The target is Cilia- and flagella-associated protein 36 from Heterotrichida, possibly a single domain of it.

Target sequence: MNINLEDTIQVLIQLEKVFTEPEFICDIEELLNSNLTLFDDGEQSIQCHEIYLQFTGKVEKVLEDFVRSQSISEETVFNYCKQLYENDSQALTCFEYILAACDYNDFLEMMLTRKNLLEWRGEQDLS

Starting minibinder: MSAEEMNRILQILDPISEALYEYLDEIREYIEENSDDEDIYYYYYRILRILSRLVRRVERAMYRLARELKKKKKKQ

Co-folded model of the target and the binder:
Amino acid sequence: MNINLEDTIQVLIQLEKVFTEPEFICDIEELLNSNLTLFDDGEQSIQCHEIYLQFTGKVEKVLEDFVRSQSISEETVFNYCKQLYENDSQALTCFEYILAACDYNDFLEMMLTRKNLLEWRGEQDLS
Amino acid sequence: MSAEEMNRILQILDPISEALYEYLDEIREYIEENSDDEDIYYYYYRILRILSRLVRRVERAMYRLARELKKKKKKQ
Repeated sequence: MNINLEDTIQVLIQLEKVFTEPEFICDIEELLNSNLTLFDDGEQSIQCHEIYLQFTGKVEKVLEDFVRSQSISEETVFNYCKQLYENDSQALTCFEYILAACDYNDFLEMMLTRKNLLEWRGEQDLS
Repeated sequence: MSAEEMNRILQILDPISEALYEYLDEIREYIEENSDDEDIYYYYYRILRILSRLVRRVERAMYRLARELKKKKKKQ
């Protein structure tokens, strides 16, 4: 019986709709892309932590509004995301934001990975 | 996968990413120009969401390739 699985999928579909609102994506992507150069493999500045807190604030606000609207707990949403993420890490856009909001090391990896592409693009302009 | 192959894939994906952003902008403009038409608003906004997800997946693949490419260059 997969009743819990079907309920999980429906909640995740609604969650993905909230996290793919164009205004939210624009807002959060501007924050990340405007601050890529602050992040390095080495030392982490106070500014990096401040950017992380702004990021988690945006993600948590959306999650709080969603949880309230669906009458479920944040723990339940996190468990749903974790189950699907373990099977397909690319399945939903929201996985990147939610998982990075839970762990600074995941957030840092996301920022460094995005920075690597920026550097590659700069190298193409010189050649 | 070799550094040369990774770089070639990035060179293929990058203009695709740019083209997708151009289509997103066109769809966004069309929605704004027809914002009082309920059918246009809901159907094309749904398309905007689908394409936004596609762009994110392409960019995530590019992010990972750029990271792996940097690792291979660092070892060399």

All structures and binding effects here are computed with a model, not measured.

Ser17, in the binder's first helix, only grazes the target's Arg121. What does S17D do?

Prediction: It is predicted to stabilize the complex and becomes the running best. Asp17 forms a salt bridge with Arg121, so charge pairing probably explains the gain.

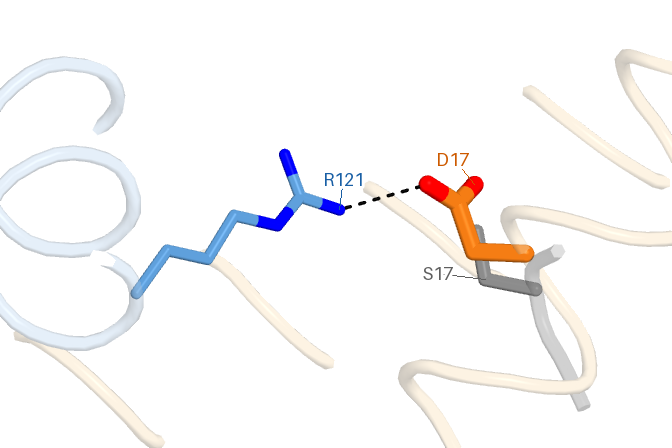
S17D beside the target's Arg121, with the old side chain gray, the new one orange and target residues blue. Each close-up shows one of several predicted models, with close polar atoms joined by dashes; some don't hold up in repeat predictions, and the text doesn't count them.

Asn7, in the same helix, hydrogen-bonds to the target's Trp120. How does N7D compare?

Prediction: The mutation is predicted to be tolerated, but is not kept. Aspartate preserves the bond, and its charge apparently adds little.

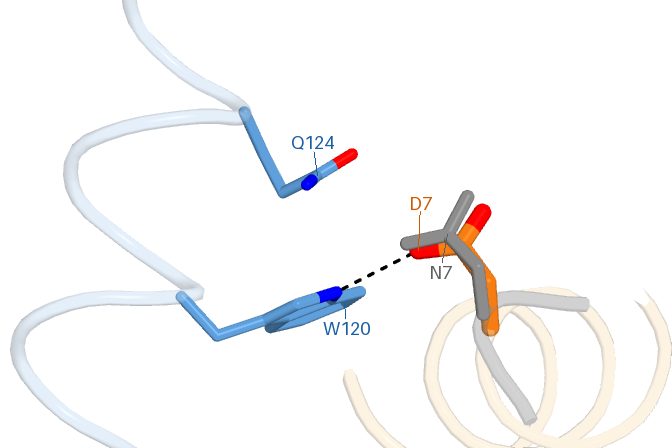
N7D with the target's Trp120 and Gln124.

In the binder's second helix, Ala66 rests against the target's Asn116 and Leu117. What follows from A66L?

Prediction: This design is expected to be a weaker binder and is dropped. The model cannot place it reliably, so its contacts are unknown. Leucine may be too long for this spot.

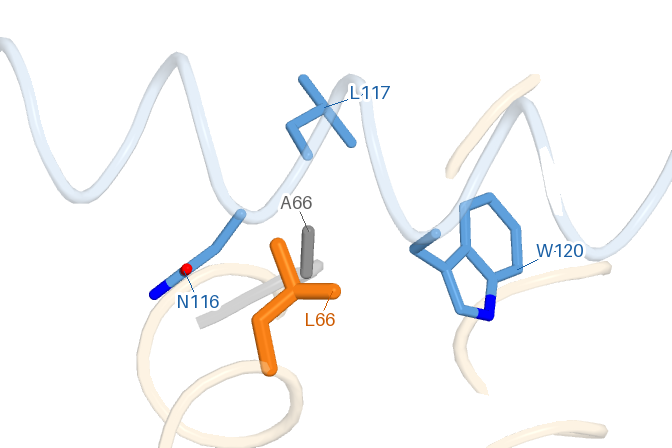
A66L with the target's Asn116, Leu117 and Trp120.

Tyr45, in the second helix, hydrogen-bonds to the target's Glu21 and leans on Pro22. What is the effect of Y45H?

Prediction: Y45H is predicted to boost binding and joins the running best. Histidine keeps the Pro22 contact but bonds to Glu23 instead. The smaller polar ring may fit this acidic stretch better.

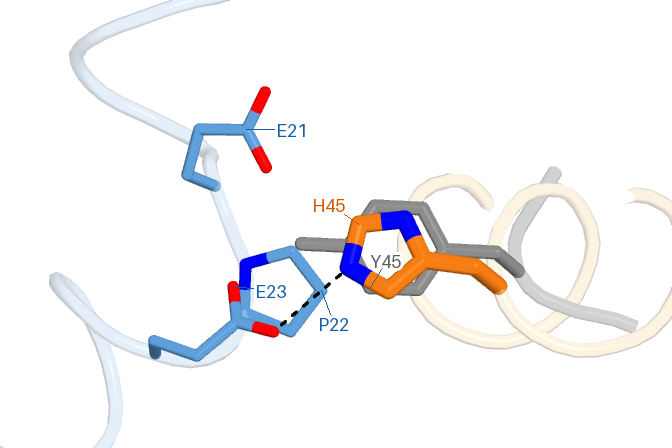
Y45H with the target's Glu21, Pro22 and Glu23.

Binder Ala66 still lies against the target's Asn116 and Leu117. How does A66V fare?

Prediction: It is predicted to be advantageous and is carried forward. Valine touches the same residues, probably adding nonpolar surface without leucine's length. The gain comes even though binder Arg56 loses its packing against Glu29 and binder Arg67 its salt bridge to Glu109.

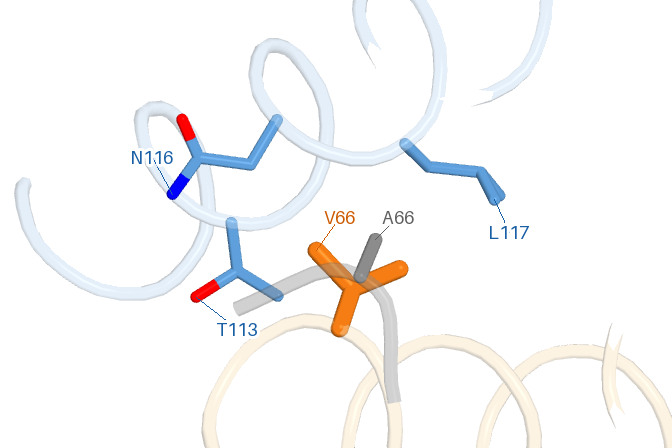
A66V with the target's Thr113, Asn116 and Leu117.

Tyr63, in the second helix, covers the target's Thr113, Arg114 and Leu117 and hydrogen-bonds to Arg114. What happens with Y63R?

Prediction: The complex is predicted to be greatly destabilized, so tyrosine stays. Arginine touches the same residues and pairs with the target's Glu96, but brings positive charge close to Arg114. Repulsion and loss of the ring probably outweigh the new pair and several contacts gained nearby. Binder Lys73 also loses its bridge to Glu123.

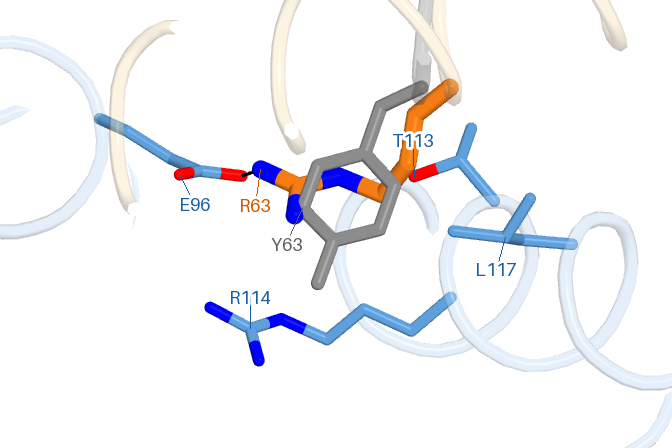
Y63R with the target's Glu96, Thr113, Arg114 and Leu117.

Gln11, in the first helix, lies against the target's Trp120 and hydrogen-bonds to Gln124. What does Q11R do?

Prediction: Predicted binding is about unchanged, and glutamine is retained. Arginine makes both contacts, suggesting that either long polar side chain serves. Elsewhere, binder Arg57 loses a backbone bond to Gln90.

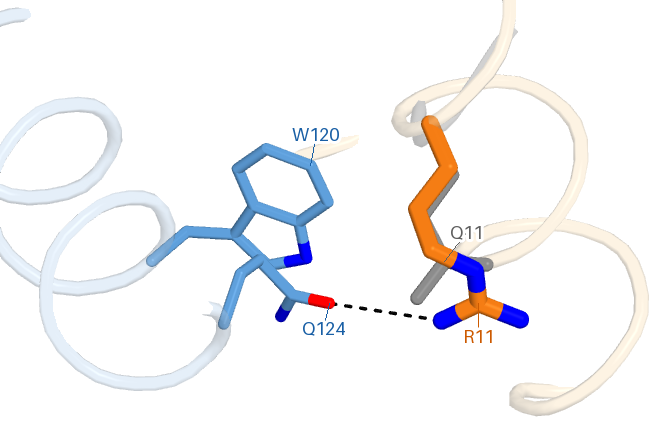
Q11R with the target's Trp120 and Gln124.

Arg56, in the second helix, touches the target's Ile25 and Thr93, forms salt bridges with Glu29 and Glu96, and hydrogen-bonds to Tyr97, while sitting near the like-charged Arg114. How does R56H compare?

Prediction: It is expected to be a much weaker binder and is discarded. Histidine keeps only the Thr93 contact, probably lacking the reach and charge to engage both glutamates. Binder His45 also loses hold of Glu23.

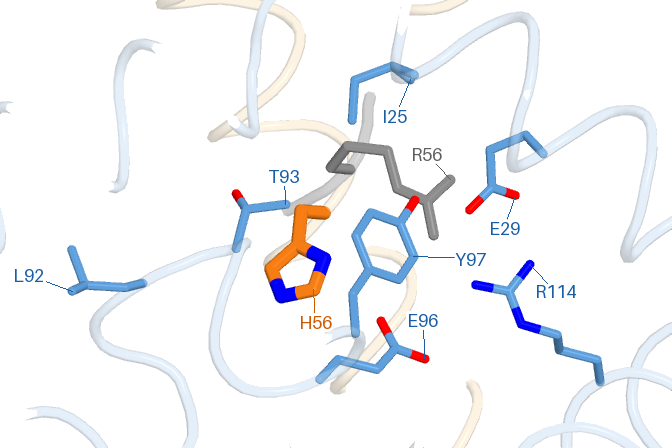
R56H with the target's Ile25, Glu29, Thr93, Glu96, Tyr97 and Arg114.

Ser52, in the second helix, sits against the target's Pro22. What is the effect of S52I?

Prediction: The mutation is predicted to diminish binding and is set aside. Isoleucine reaches the target's Thr20 and Ile25 as well as Pro22, but binder His45 loses Glu23 and binder Arg49 loses Pro22. The added bulk may displace these neighbors.

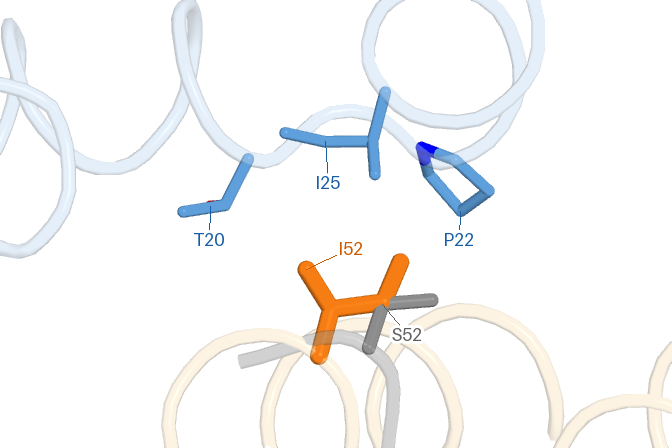
S52I with the target's Thr20, Pro22 and Ile25.

Next door, binder Arg53 both lies against and hydrogen-bonds to the target's Thr20. What follows from R53I?

Prediction: This design is superior by the score and becomes the running best. Isoleucine keeps the Thr20 contact without the bond. Binder Arg49 gains contacts with Glu21 and the Lys17 backbone, and Arg56 again lies against Glu29, though Arg60 lets go of Ser89 and Gln90. A compact nonpolar side chain may let the surrounding arginines settle better.

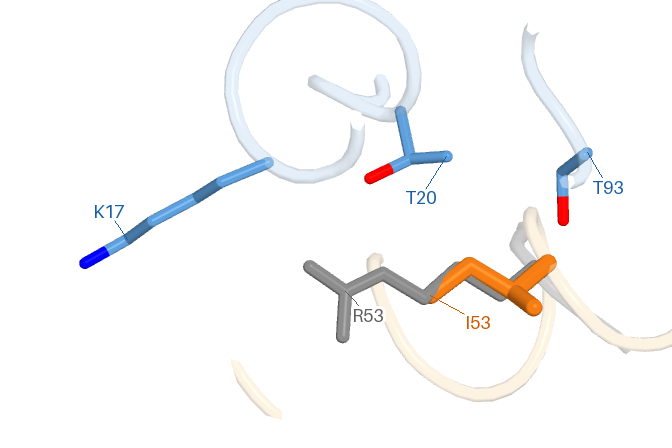
R53I with the target's Lys17, Thr20 and Thr93.

Binder Tyr63 still spans the target's Thr113, Arg114 and Leu117. How does Y63V fare?

Prediction: It is predicted to be damaging and is not adopted. Valine touches all three but presumably covers them less fully than the ring. Binder Val66 gains a contact with Trp120, while Lys73 loses its bridge to Glu123.

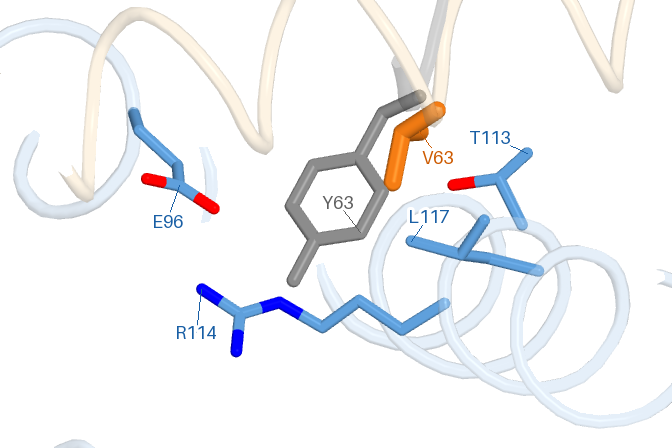
Y63V with the target's Glu96, Thr113, Arg114 and Leu117.

With Ile53 in place, binder Arg56 still bridges the target's Glu29 and Glu96 and contacts Ile25, Thr93 and Tyr97. What does R56H do in this setting?

Prediction: Predicted binding again falls sharply, and arginine stays. Only the Thr93 contact survives, and binder Arg57 loses its bond to Thr93. The repeat suggests that the cost lies in losing arginine's own network.

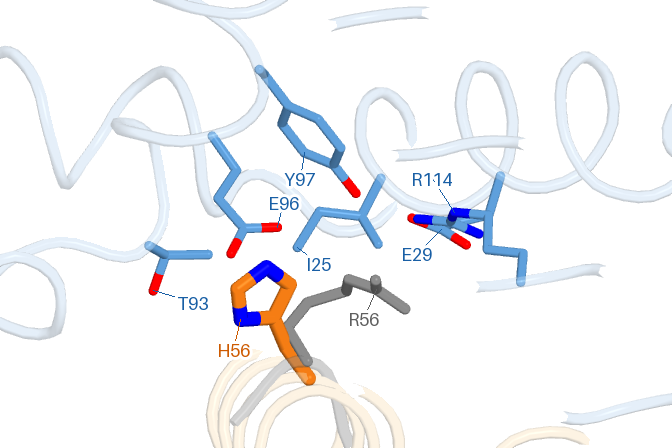
R56H with the target's Ile25, Glu29, Thr93, Glu96, Tyr97 and Arg114.

Lys73, late in the second helix, forms a salt bridge with the target's Glu123. What happens with K73N?

Prediction: The design is about equal by the score and is not kept. Asparagine finds no lasting partner, so the bridge seems to contribute little, perhaps because it is exposed to water.

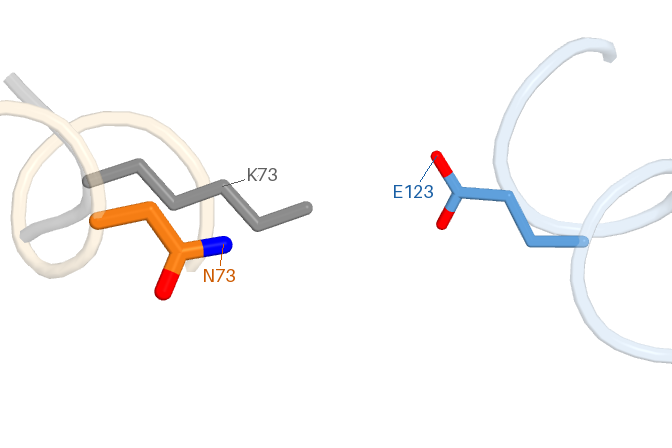
K73N with the target's Glu123.

Arg60, in the second helix, hydrogen-bonds to the backbone of the target's Leu92 and Thr93. How does R60H compare?

Prediction: R60H is predicted to be tolerated, and the running best stands. Histidine rests against Thr93 and Glu96 and bonds to the latter, apparently an even trade.

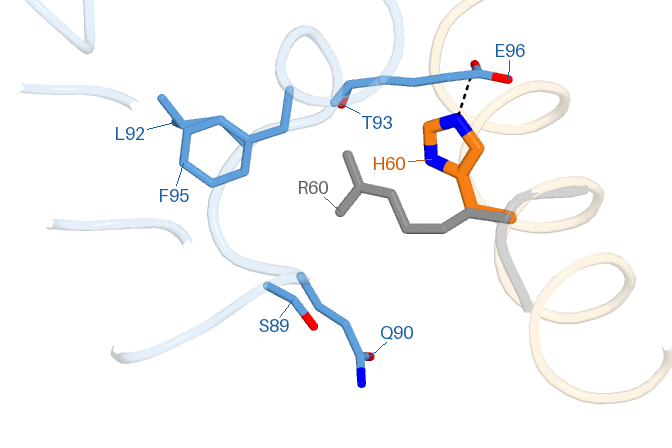
R60H with the target's Ser89, Gln90, Leu92, Thr93, Phe95 and Glu96.

Binder Ile53 rests on the target's Thr20. What is the effect of I53V?

Prediction: No real change in binding is expected, so isoleucine remains. Valine keeps the contact, and binder Arg60 regains a backbone bond to Ser89. Either branched nonpolar side chain appears sufficient.

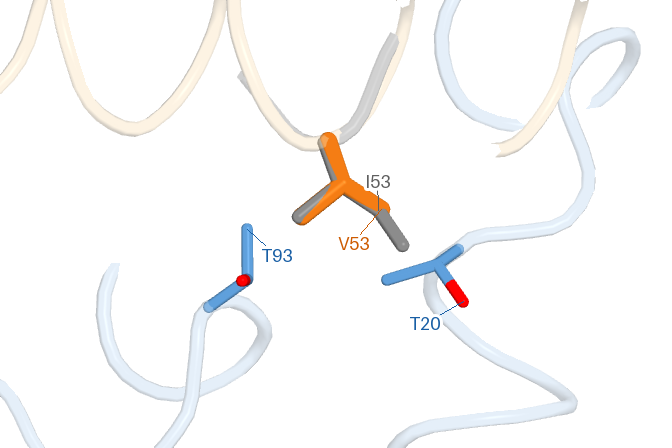
I53V with the target's Thr20 and Thr93.

Binder Asp17 forms a salt bridge with the target's Arg121. What follows from D17F?

Prediction: A large loss of binding is predicted, and the mutation is dropped. Phenylalanine lies against Arg121 but cannot pair with its charge, the likely cause. Binder Arg57 also loses bonds to Gln90, Ala91 and Thr93, hinting at a wider shift.

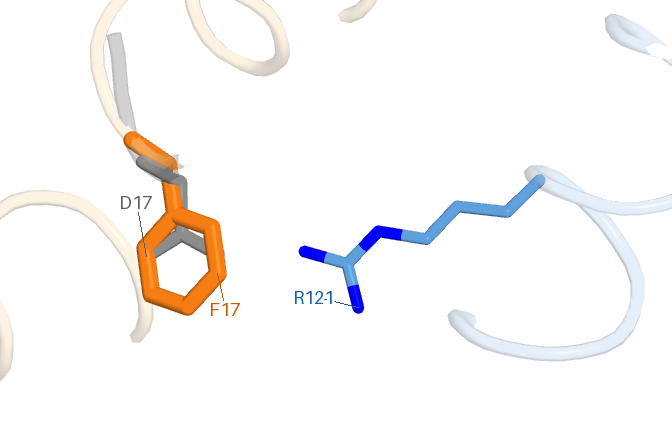
D17F with the target's Arg121.

Binder Arg56 pairs with the target's Glu29 and Glu96, touches Ile25 and Thr93, bonds to Tyr97 and lies near Arg114. How does R56E fare?

Prediction: It is far inferior by the score and is not kept. Glutamate retains Thr93 and Tyr97 but loses both salt bridges and sits near the like-charged Glu29. Attraction probably turns to repulsion.

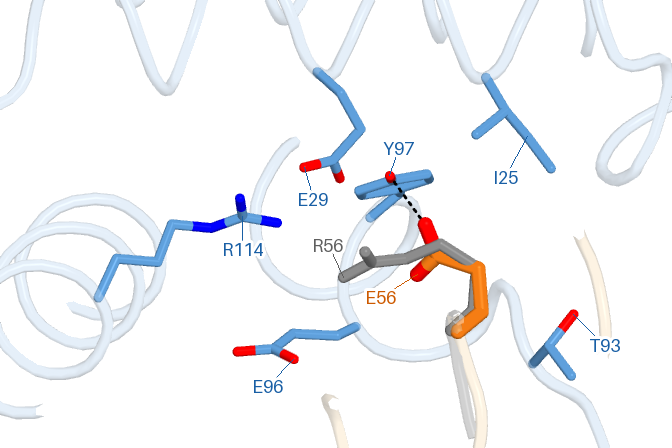
R56E with the target's Ile25, Glu29, Thr93, Glu96, Tyr97 and Arg114.

The best design overall carries S17D + Y45H + R53I + A66V. It has a confidently modelled interface and is expected to be a much stronger binder than the start.

Final sequence: MSAEEMNRILQILDPIDEALYEYLDEIREYIEENSDDEDIYYYYHRILRILSILVRRVERAMYRLVRELKKKKKKQ

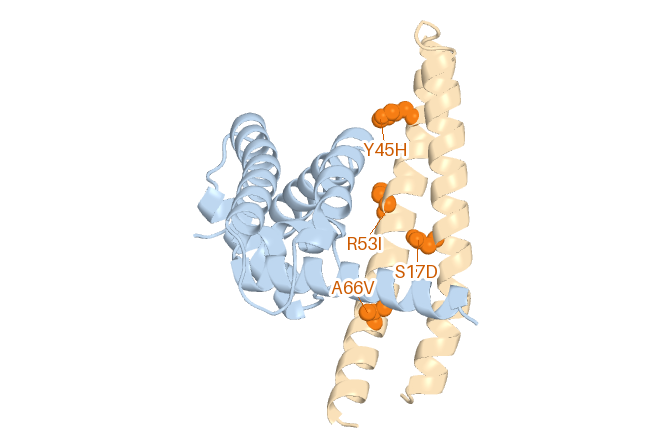
The final complex, with the target pale blue, the binder pale orange and side chains that differ from the start as orange spheres.

The predictions favor a binder anchored by Arg56, whose long, positive side chain joins the target's Glu29 and Glu96, by Asp17 opposite Arg121, and by the Tyr63 ring across Thr113, Arg114 and Leu117. Around these, they favor histidine at 45 beside the target's Pro22 and Glu23, isoleucine or valine at 53 against Thr20, and valine at 66 against Asn116 and Leu117. Binder positions 7, 11, 60 and 73 accept the polar replacements tried with little predicted effect.

The predictions argue against histidine or glutamate at 56, phenylalanine at 17, arginine or valine at 63, and excess bulk such as isoleucine at 52 or leucine at 66. Extra contacts alone do not ensure a predicted gain, since size and charge must also suit the site.